Researcher: The starting design is a 63-residue minibinder against a 2'-5' RNA ligase from Actinomycetes.

The target sequence is: MTADASASFVSGQTALVVPVPEAEPAVRAWRDRFDPAARAGVPAHVTVLFPFLPEPLVDAGTRAALDEIFGSHPSFDVRFEDCGRFPGLLYLAPAPDAPFRRLTEAVVARWPEAPPYGGKYEPHPHLTVAQSHDDTLLDEAEADIRTGLPFSARVSKVDLVAYTGTDWQHRTSFALR

The binder starts as: PSFTKEEWATYNLYNVLQFDYKDLLVEAGGDEELRKELKEMFEKIKEFFQKKMDKIFAEALKR

Predicted structure:
């Protein structure tokens, strides 16, 4: 198991995530066992930006700016009908993904000091199902997940979450237009 | 509020290291001994940065 991913969060890190409760019937059991973010308390989601600003810098002015940014973007529908892989990771692919990319781009444009993944990776909108070095396990998860596809979701908000040293806790929801 | 340049450098360095760690675990694959050694090493790194970040956050809140 790659339980080490949950061990890599440190208190005061924040993230901006789109919750996808519609995914939970298909993904919850796999995520609870094999996704460190789920074990640390984050429901099924597509990440807009992680890491975002350190929590002490997320003050009322920052929240107001986020509210204005996200409020200028329309709510949108997405469909999840296919899986994808990164090395050691099974995910569901949202279609279309461009609205997620636009949300990320807008936040990064305002706070270039918080690049996606510390600047290490190009962002790619996805909903993580499982992380494991065992490809047989990921194949099993994919086969099971596909029985619950396709499904649709309505994206109407972005959530700010913060790591407390034990778990990720919700701080603020920002409505899309 | 803002971080000093040094405080930002500390936060950003940890942000990169945590993803480097994920990459190393992927490269280790099924080598369970190497994975255990990487985990033990990274727990020390995480503890070091957590202590630094706790101090940084406390100072930022005073500003």
């Amino acid at each position: 198991m790659t339980a080490d991913a949950s061990a890599s969060f440190v208190s005061g890190q924040t993230a901006l995530v789109v919750p996808v409760p519609e995914a939970e019937p298909a993904v919850r059991a796999w995520r609870d066992r094999f996704d460190p973010a789920a074990r640390a308390g984050v429901p099924a989601h597509v990440t807009v930006l992680f890491p975002f600003l350190p929590e002490p810098l997320v003050d009322a002015g920052t929240r107001a700016a986020l509210d204005e940014i996200f409020g200028s973007h329309p709510s949108f529908d997405v469909r999840f009908e296919d899986c994808g892989r990164f090395p050691g990771l099974l995910y569901l692919a949202p279609a279309p993904d461009a609205p997620f990319r636009r949300l990320t781009e807008a936040v990064v444009a305002r706070w270039p000091e918080a690049p996606p993944y510390g600047g290490k990776y190009e962002p790619h909108p996805h909903l993580t199902v499982a992380q494991s070095h065992d490809d047989t396990l990921l194949d099993e998860a994919e086969a099971d997940i596909r029985t619950g596809l396709p499904f649709s979701a309505r994206v109407s908000k972005v959530d700010l979450v913060a790591y407390t040293g034990t778990d990720w806790q919700h701080r603020t929801s920002f409505a899309l237009r | 509020p803002s971080f000093t340049k040094e405080e930002w450098a500390t936060y950003n360095l940890y942000n990169v290291l945590q993803f480097d760690y994920k990459d190393l675990l992927v490269e280790a694959g099924g080598d369970e001994e190497l994975r255990k050694e990487l985990k033990e090493m990274f727990e020390k790194i995480k503890e070091f940065f957590q202590k630094k970040m706790d101090k940084i956050f406390a100072e930022a809140l005073k500003r």

How does it sit on the target?

Modeller: It uses two helices. Along the first, binder Tyr11, Tyr14, Asn15 and Gln18 form hydrogen bonds around target Ser8, Gln13 and Phe52. Binder Phe19 nestles among target Phe50, Tyr117 and Tyr121, while binder Asp20 and Asp23 pair with target Lys120. The second helix follows the target's N-terminal stretch, and both ends of the binder gather around target Pro54, Pro56 and Leu57. All structures and outcomes here are computed predictions, not measurements.

Researcher: That design is our parent until a trial improves on it. What happens with F3Y/F57H, in the binder's opening loop and second helix?

Modeller: Predicted affinity is lower. Binder Tyr3 still rests on target Pro54 and Leu57. Binder His57 gains a hydrogen bond to the target's Ser11 backbone but leaves Pro54, and binder Leu61 comes away from target Pro56. Reduced packing on the prolines may be the cost, though neither mutation can be blamed alone.

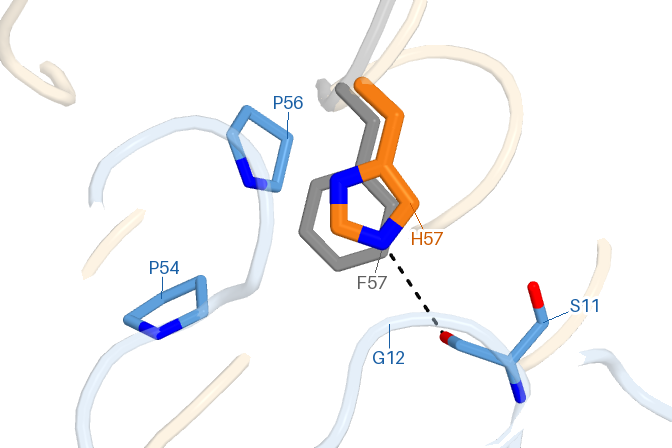
F57H is shown with the old side chain gray, the new one orange, and target Ser11, Gly12, Pro54 and Pro56 blue. Only one of the repeated predictions is pictured each time, with dashes for its possible hydrogen bonds; some don't hold up in repeat predictions, and the text doesn't count them.

Researcher: And F57Y by itself?

Modeller: Predicted affinity is about the same, so the parent stays. Tyrosine keeps the phenylalanine's contacts with target Gly12 and Pro56 and hydrogen-bonds to the Ser11 backbone, but gives up Pro54. The new bond and the lost packing may roughly cancel.

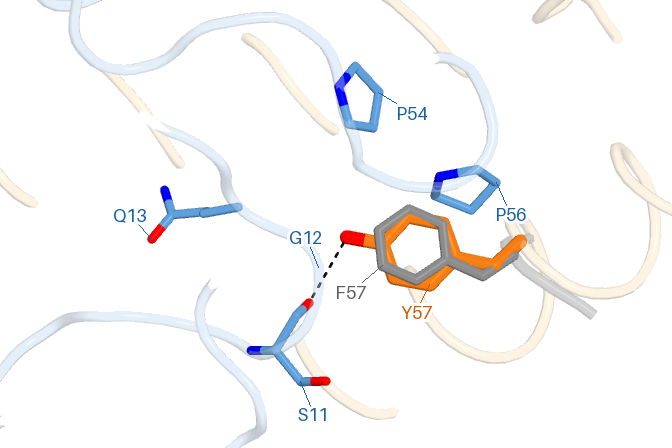
F57Y appears beside target Ser11, Gly12, Gln13, Pro54 and Pro56.

Researcher: What does M53L do, in the second helix?

Modeller: It brings a predicted gain and becomes the parent. The methionine has no consistent target contact, and the leucine only grazes target Val10, so the contacts don't explain this. Leucine favors helices and is less flexible than methionine, so it might steady the binder itself.

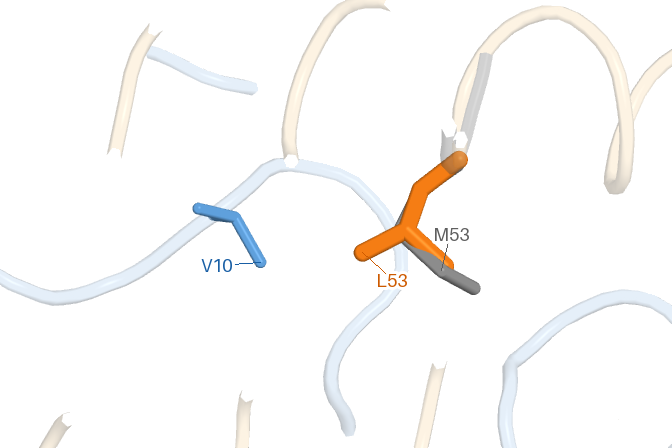
M53L is shown near target Val10.

Researcher: How about F3Y/E43M, in the opening loop and second helix?

Modeller: That is a predicted loss. Binder Met43 settles against target Ala7, which the glutamate hardly reaches, and binder Tyr3 keeps the contacts with target Pro54 and Leu57. The contacts offer no clear cause. Both trials containing F3Y fare worse, hinting that a hydroxyl suits this nonpolar patch poorly, but neither isolates it.

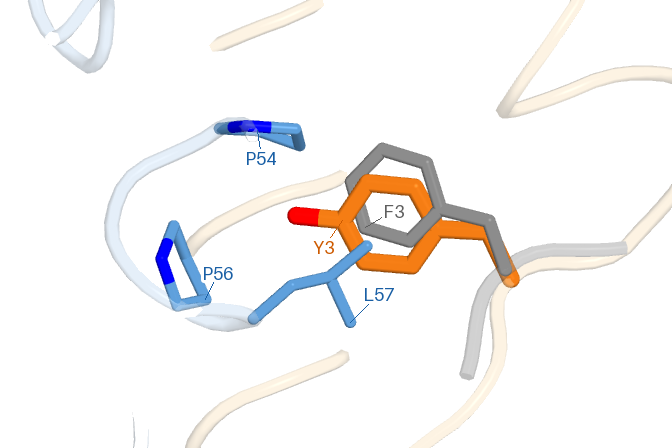
F3Y is shown with target Pro54, Pro56 and Leu57.

Researcher: L61E puts a charge near the binder's C-terminus. What follows?

Modeller: Predicted affinity hardly moves, and the parent keeps leucine. Glutamate also lies against target Pro56, perhaps using the carbon portion of its side chain while its charge stays in water.

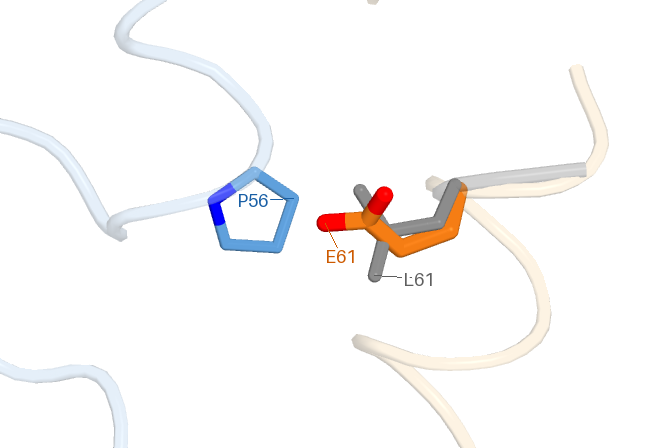
L61E appears next to target Pro56.

Researcher: And K39E, a charge reversal in the second helix?

Modeller: There is no clear predicted change, so lysine stays. In the parent it forms a salt bridge with target Asp4, whereas glutamate finds no lasting partner. That bridge seems to contribute little, as is common for charge pairs exposed to water.

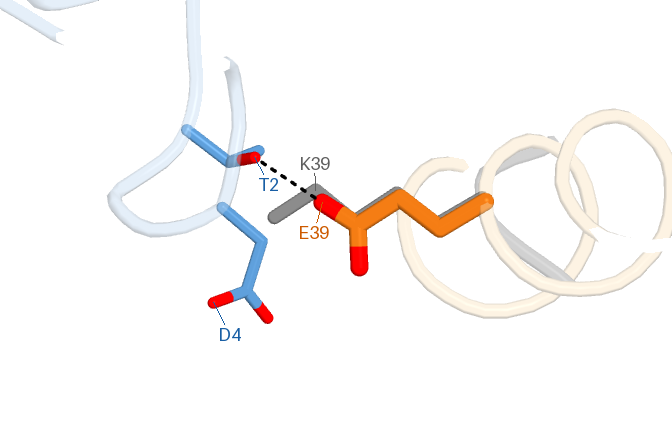
K39E is shown with target Thr2 and Asp4.

Researcher: What about K46P, midway along that helix?

Modeller: Predicted affinity is much lower. Binder Lys46 hydrogen-bonds to the target's Ala7 backbone and lies across Ala7, Ser8 and Val10, which proline only brushes. Binder Lys39 and Phe42 also lose their contacts with target Asp4 and Ser8, respectively. Proline lacks the backbone NH a helix needs, so distortion may spread the damage.

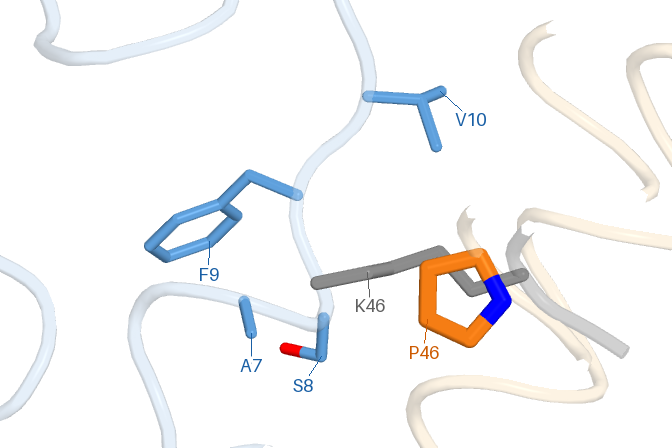
K46P is shown alongside target Ala7, Ser8, Phe9 and Val10.

Researcher: How does Q50N/F57Y fare, with both mutations in the second helix?

Modeller: It is level with the parent in predicted affinity and isn't kept. The shorter binder Asn50 still touches target Val10 but loses glutamine's packing and backbone hydrogen bond at target Ser11. Binder Tyr57 picks up both kinds of contact with that serine, possibly compensating, while leaving target Pro54.

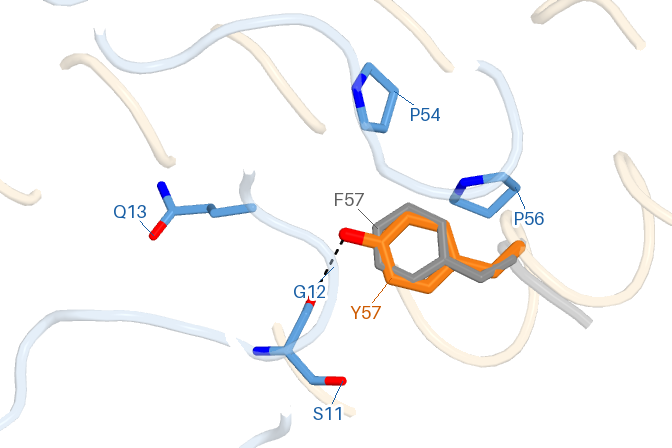
F57Y is drawn with target Ser11, Gly12, Gln13, Pro54 and Pro56.

Researcher: And K46R/F57Y?

Modeller: Predicted affinity is higher, and both mutations join M53L in the parent. Binder Arg46 hydrogen-bonds to the backbone of target Phe9, where lysine uses Ala7, and binder Tyr57 again bonds to target Ser11. Binder Gln18 and Tyr21 also close in on target Ser8. Since F57Y alone is neutral in the starting design, arginine's longer reach may matter, though the pair could act together.

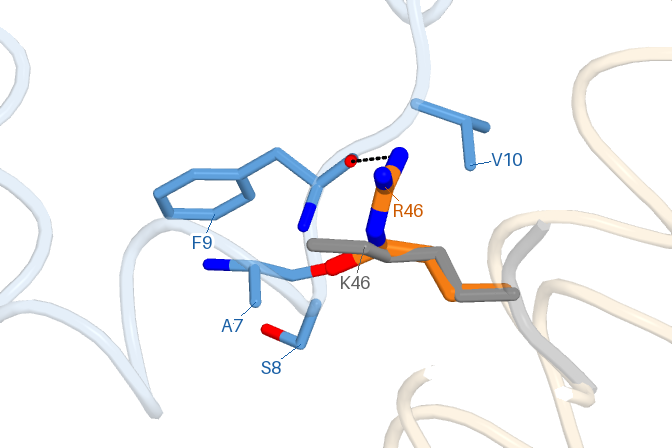
K46R appears beside target Ala7, Ser8, Phe9 and Val10.

Researcher: Y14E/E43D changes a residue in each helix. What is the result?

Modeller: A large predicted loss. Binder Glu14 still touches target Val10 but lacks tyrosine's hydrogen bond to the Ser8 backbone. Binder Phe19 also slips off target Lys120 and Tyr121, and binder Tyr11 off target Leu53. Binder position 43 scarcely meets target Ala7 either way, making the lost tyrosine the likelier cause, although aspartate can also weaken a helix.

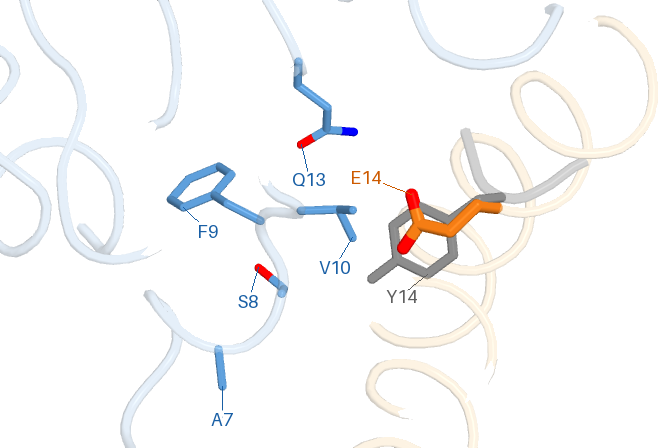
Y14E is shown with target Ala7, Ser8, Phe9, Val10 and Gln13.

Researcher: What about Q18R/Y21S, both in the first helix?

Modeller: Predicted affinity is far lower. Binder Gln18 hydrogen-bonds to target Gln13 and the Ser8 backbone; arginine leans on target Ser8, Phe9 and Phe50 but makes neither bond. Binder Ser21 loses the tyrosine's contact with target Ser8. The new packing apparently cannot replace what the pair removes.

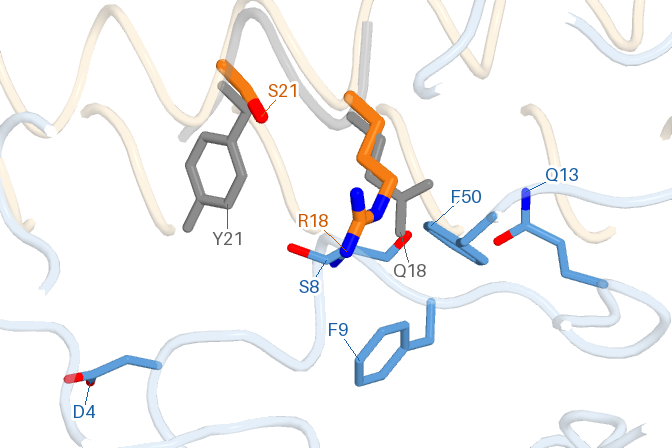
Q18R/Y21S is shown among target Asp4, Ser8, Phe9, Gln13 and Phe50.

Researcher: And P1M/F3M, in the opening loop?

Modeller: This pair gives a predicted loss. Binder Met1 only skims target Leu57 and Asp59, where proline sits closely, while binder Met3 retains the contacts with target Pro54 and Leu57. Binder Tyr57 trades its hold on target Ser11 for Pro54. Flexible methionines may seat this end less well than rigid rings do.

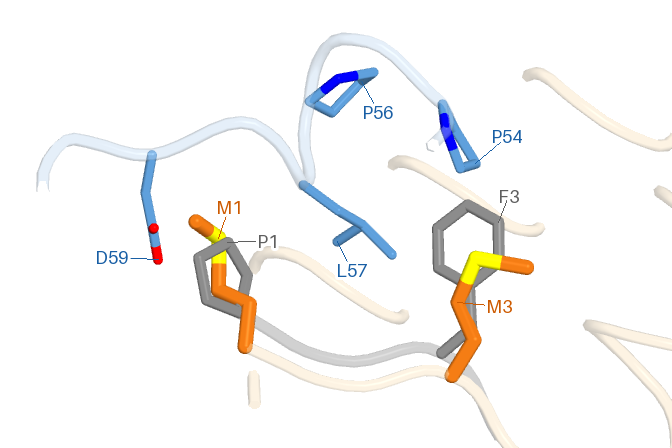
P1M/F3M appears with target Pro54, Pro56, Leu57 and Asp59.

Researcher: What comes of Y14Q/L61I, in the first helix and near the C-terminus?

Modeller: The predicted loss is large. Binder Ile61 touches target Pro56 just as leucine does. Binder Gln14 keeps target Val10 and bonds to target Gln13, but binder positions 14 and 18 both lose their hydrogen bonds to the target's Ser8 backbone. Charged and neutral replacements for binder Tyr14 both accompany steep declines, suggesting that its ring and hydroxyl matter, though neither is tested alone.

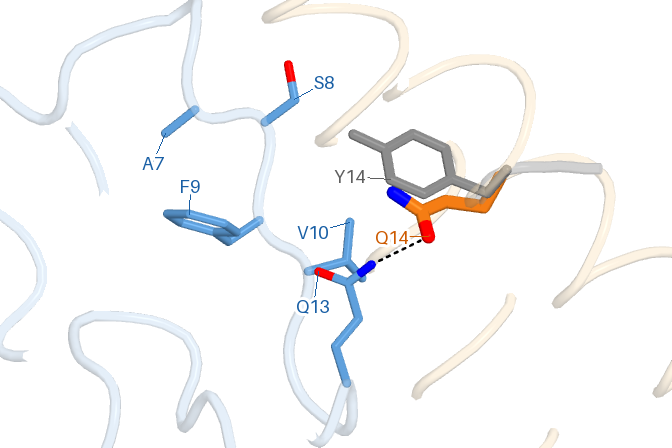
Y14Q is drawn beside target Ala7, Ser8, Phe9, Val10 and Gln13.

Researcher: F3S/G29N changes the opening loop and the turn between the helices. How does it do?

Modeller: It has much lower predicted affinity. Binder Ser3 loses the ring's contacts with target Pro54 and Leu57. Binder Asn29 rests against target His133 in place of glycine's backbone hydrogen bond, and binder Val26 leaves target Pro87. Uncovering the nonpolar patch is a plausible cause, but so is removing glycine from a turn.

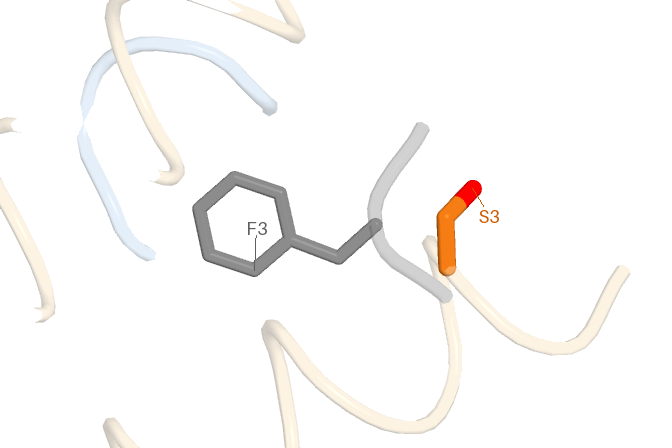
F3S is shown with the old binder laid onto the new pose and no target residue close enough to draw.

Researcher: What about P1V/R46K, which alters the first residue and restores the lysine?

Modeller: Predicted affinity is essentially unchanged, and the parent stands. Binder Val1 keeps the contact with target Leu57, and its backbone bonds to target Asp59. Binder Lys46 moves the hydrogen bond from target Phe9 back to Ala7. Either valine offsets the loss of arginine, or arginine's own advantage is modest.

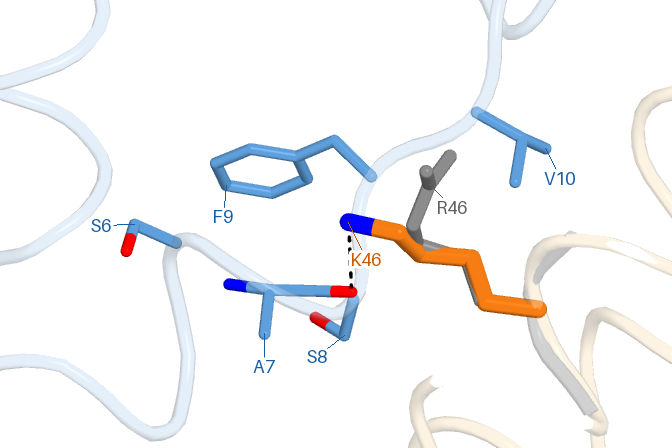
R46K is shown along the target stretch from Ser6 to Val10.

Researcher: And Y21Q/G29Q, in the first helix and the turn?

Modeller: Predicted affinity comes out lower. Binder Gln21 loses tyrosine's contact with target Ser8, and binder Phe42 leaves that serine too. Binder Gln29 touches target His133 without glycine's backbone hydrogen bond. Either mutation could be responsible.

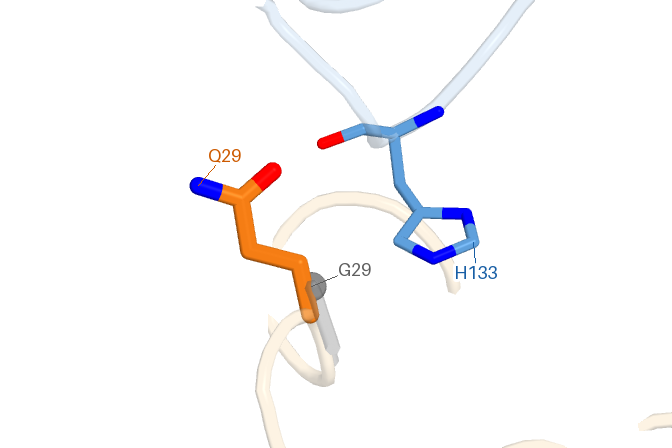
G29Q appears next to target His133.

Researcher: What does S2V do, in the opening loop?

Modeller: It makes no real predicted difference and isn't carried forward. Serine and valine both have only glancing contact with target Leu57, so this position seems peripheral.

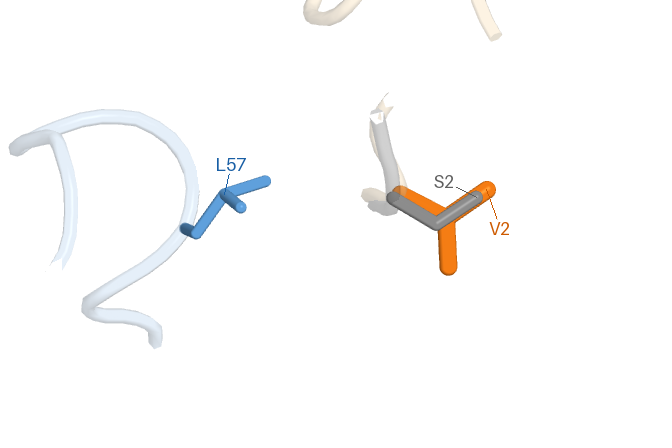
S2V is shown near target Leu57.

Researcher: How about N12Q/D20E, which lengthens two side chains in the first helix?

Modeller: That is a predicted gain, and both enter the parent. Binder Gln12 hydrogen-bonds to the backbone of target Glu113, which asparagine hardly reaches. Binder Glu20 keeps the salt bridge with target Lys120 and now also lies against it, as does binder Asp23. An extra methylene at each position may improve reach while preserving the chemistry, but their contributions can't be separated.

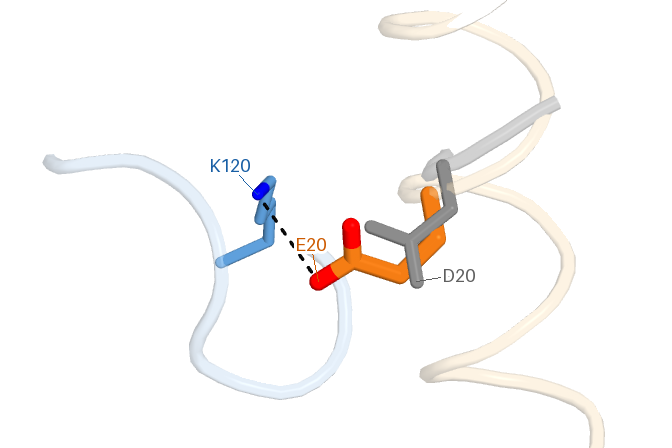
D20E is shown with target Lys120.

Researcher: And K39E/Q50N, in the second helix?

Modeller: Predicted affinity holds about steady, so the parent is retained. Binder Glu39 loses the salt bridge to target Asp4, again with little apparent cost. Binder Asn50 no longer presses against target Ser11, but here keeps the hydrogen bonds to it and the contact with target Val10.

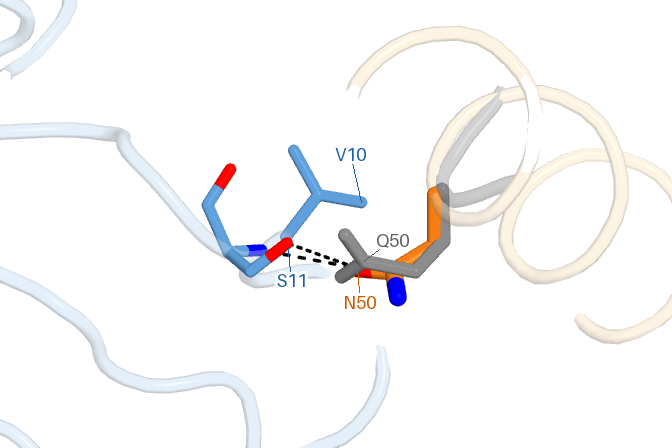
Q50N appears beside target Val10 and Ser11.

Researcher: Which design is best overall?

Modeller: The one carrying N12Q/D20E/K46R/M53L/F57Y. Its predicted affinity is much higher than the starting design's, and its interface is modelled with confidence.

Its sequence is: PSFTKEEWATYQLYNVLQFEYKDLLVEAGGDEELRKELKEMFEKIREFFQKKLDKIYAEALKR

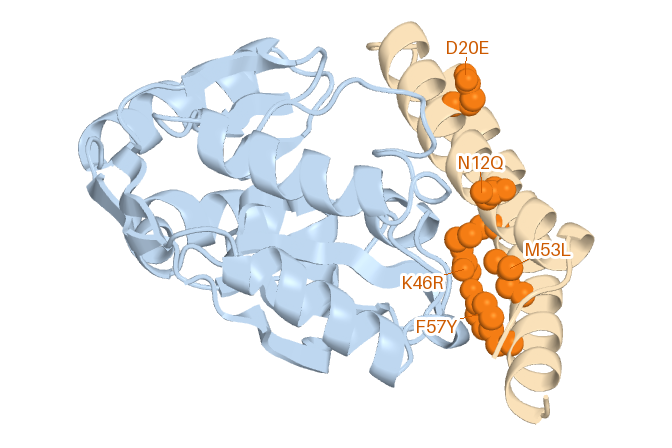
The whole final complex shows the target in pale blue and the binder in pale orange, with side chains that differ from the start as orange spheres.

Researcher: So what does this target want from a binder?

Modeller: The predictions favor side chains that hydrogen-bond to the target's backbone from Ala7 to Ser11 while packing along it. Binder Tyr14 and Gln18 appear central, joined by a long basic residue at 46, an amide at 50 and tyrosine at 57, though phenylalanine there does about as well on its own. Leucine is preferred to methionine at binder position 53.

They also favor aromatic cover for the nonpolar surfaces: binder Phe3, Trp8 and Tyr11 around target Pro54, and binder Phe19 among target Phe50, Tyr117 and Tyr121. Of those binder residues only Phe3 is varied, so the case for the others rests on contacts. Longer polar side chains, binder Gln12 and Glu20, are favored as a pair for reaching target Glu113 and Lys120.

Binder positions 2, 39 and 61 tolerate the mutations tried. The predictions argue against proline at binder position 46 and, on the evidence of paired mutations, against replacing binder Phe3, Tyr14, Gln18, Tyr21 or the turn's Gly29.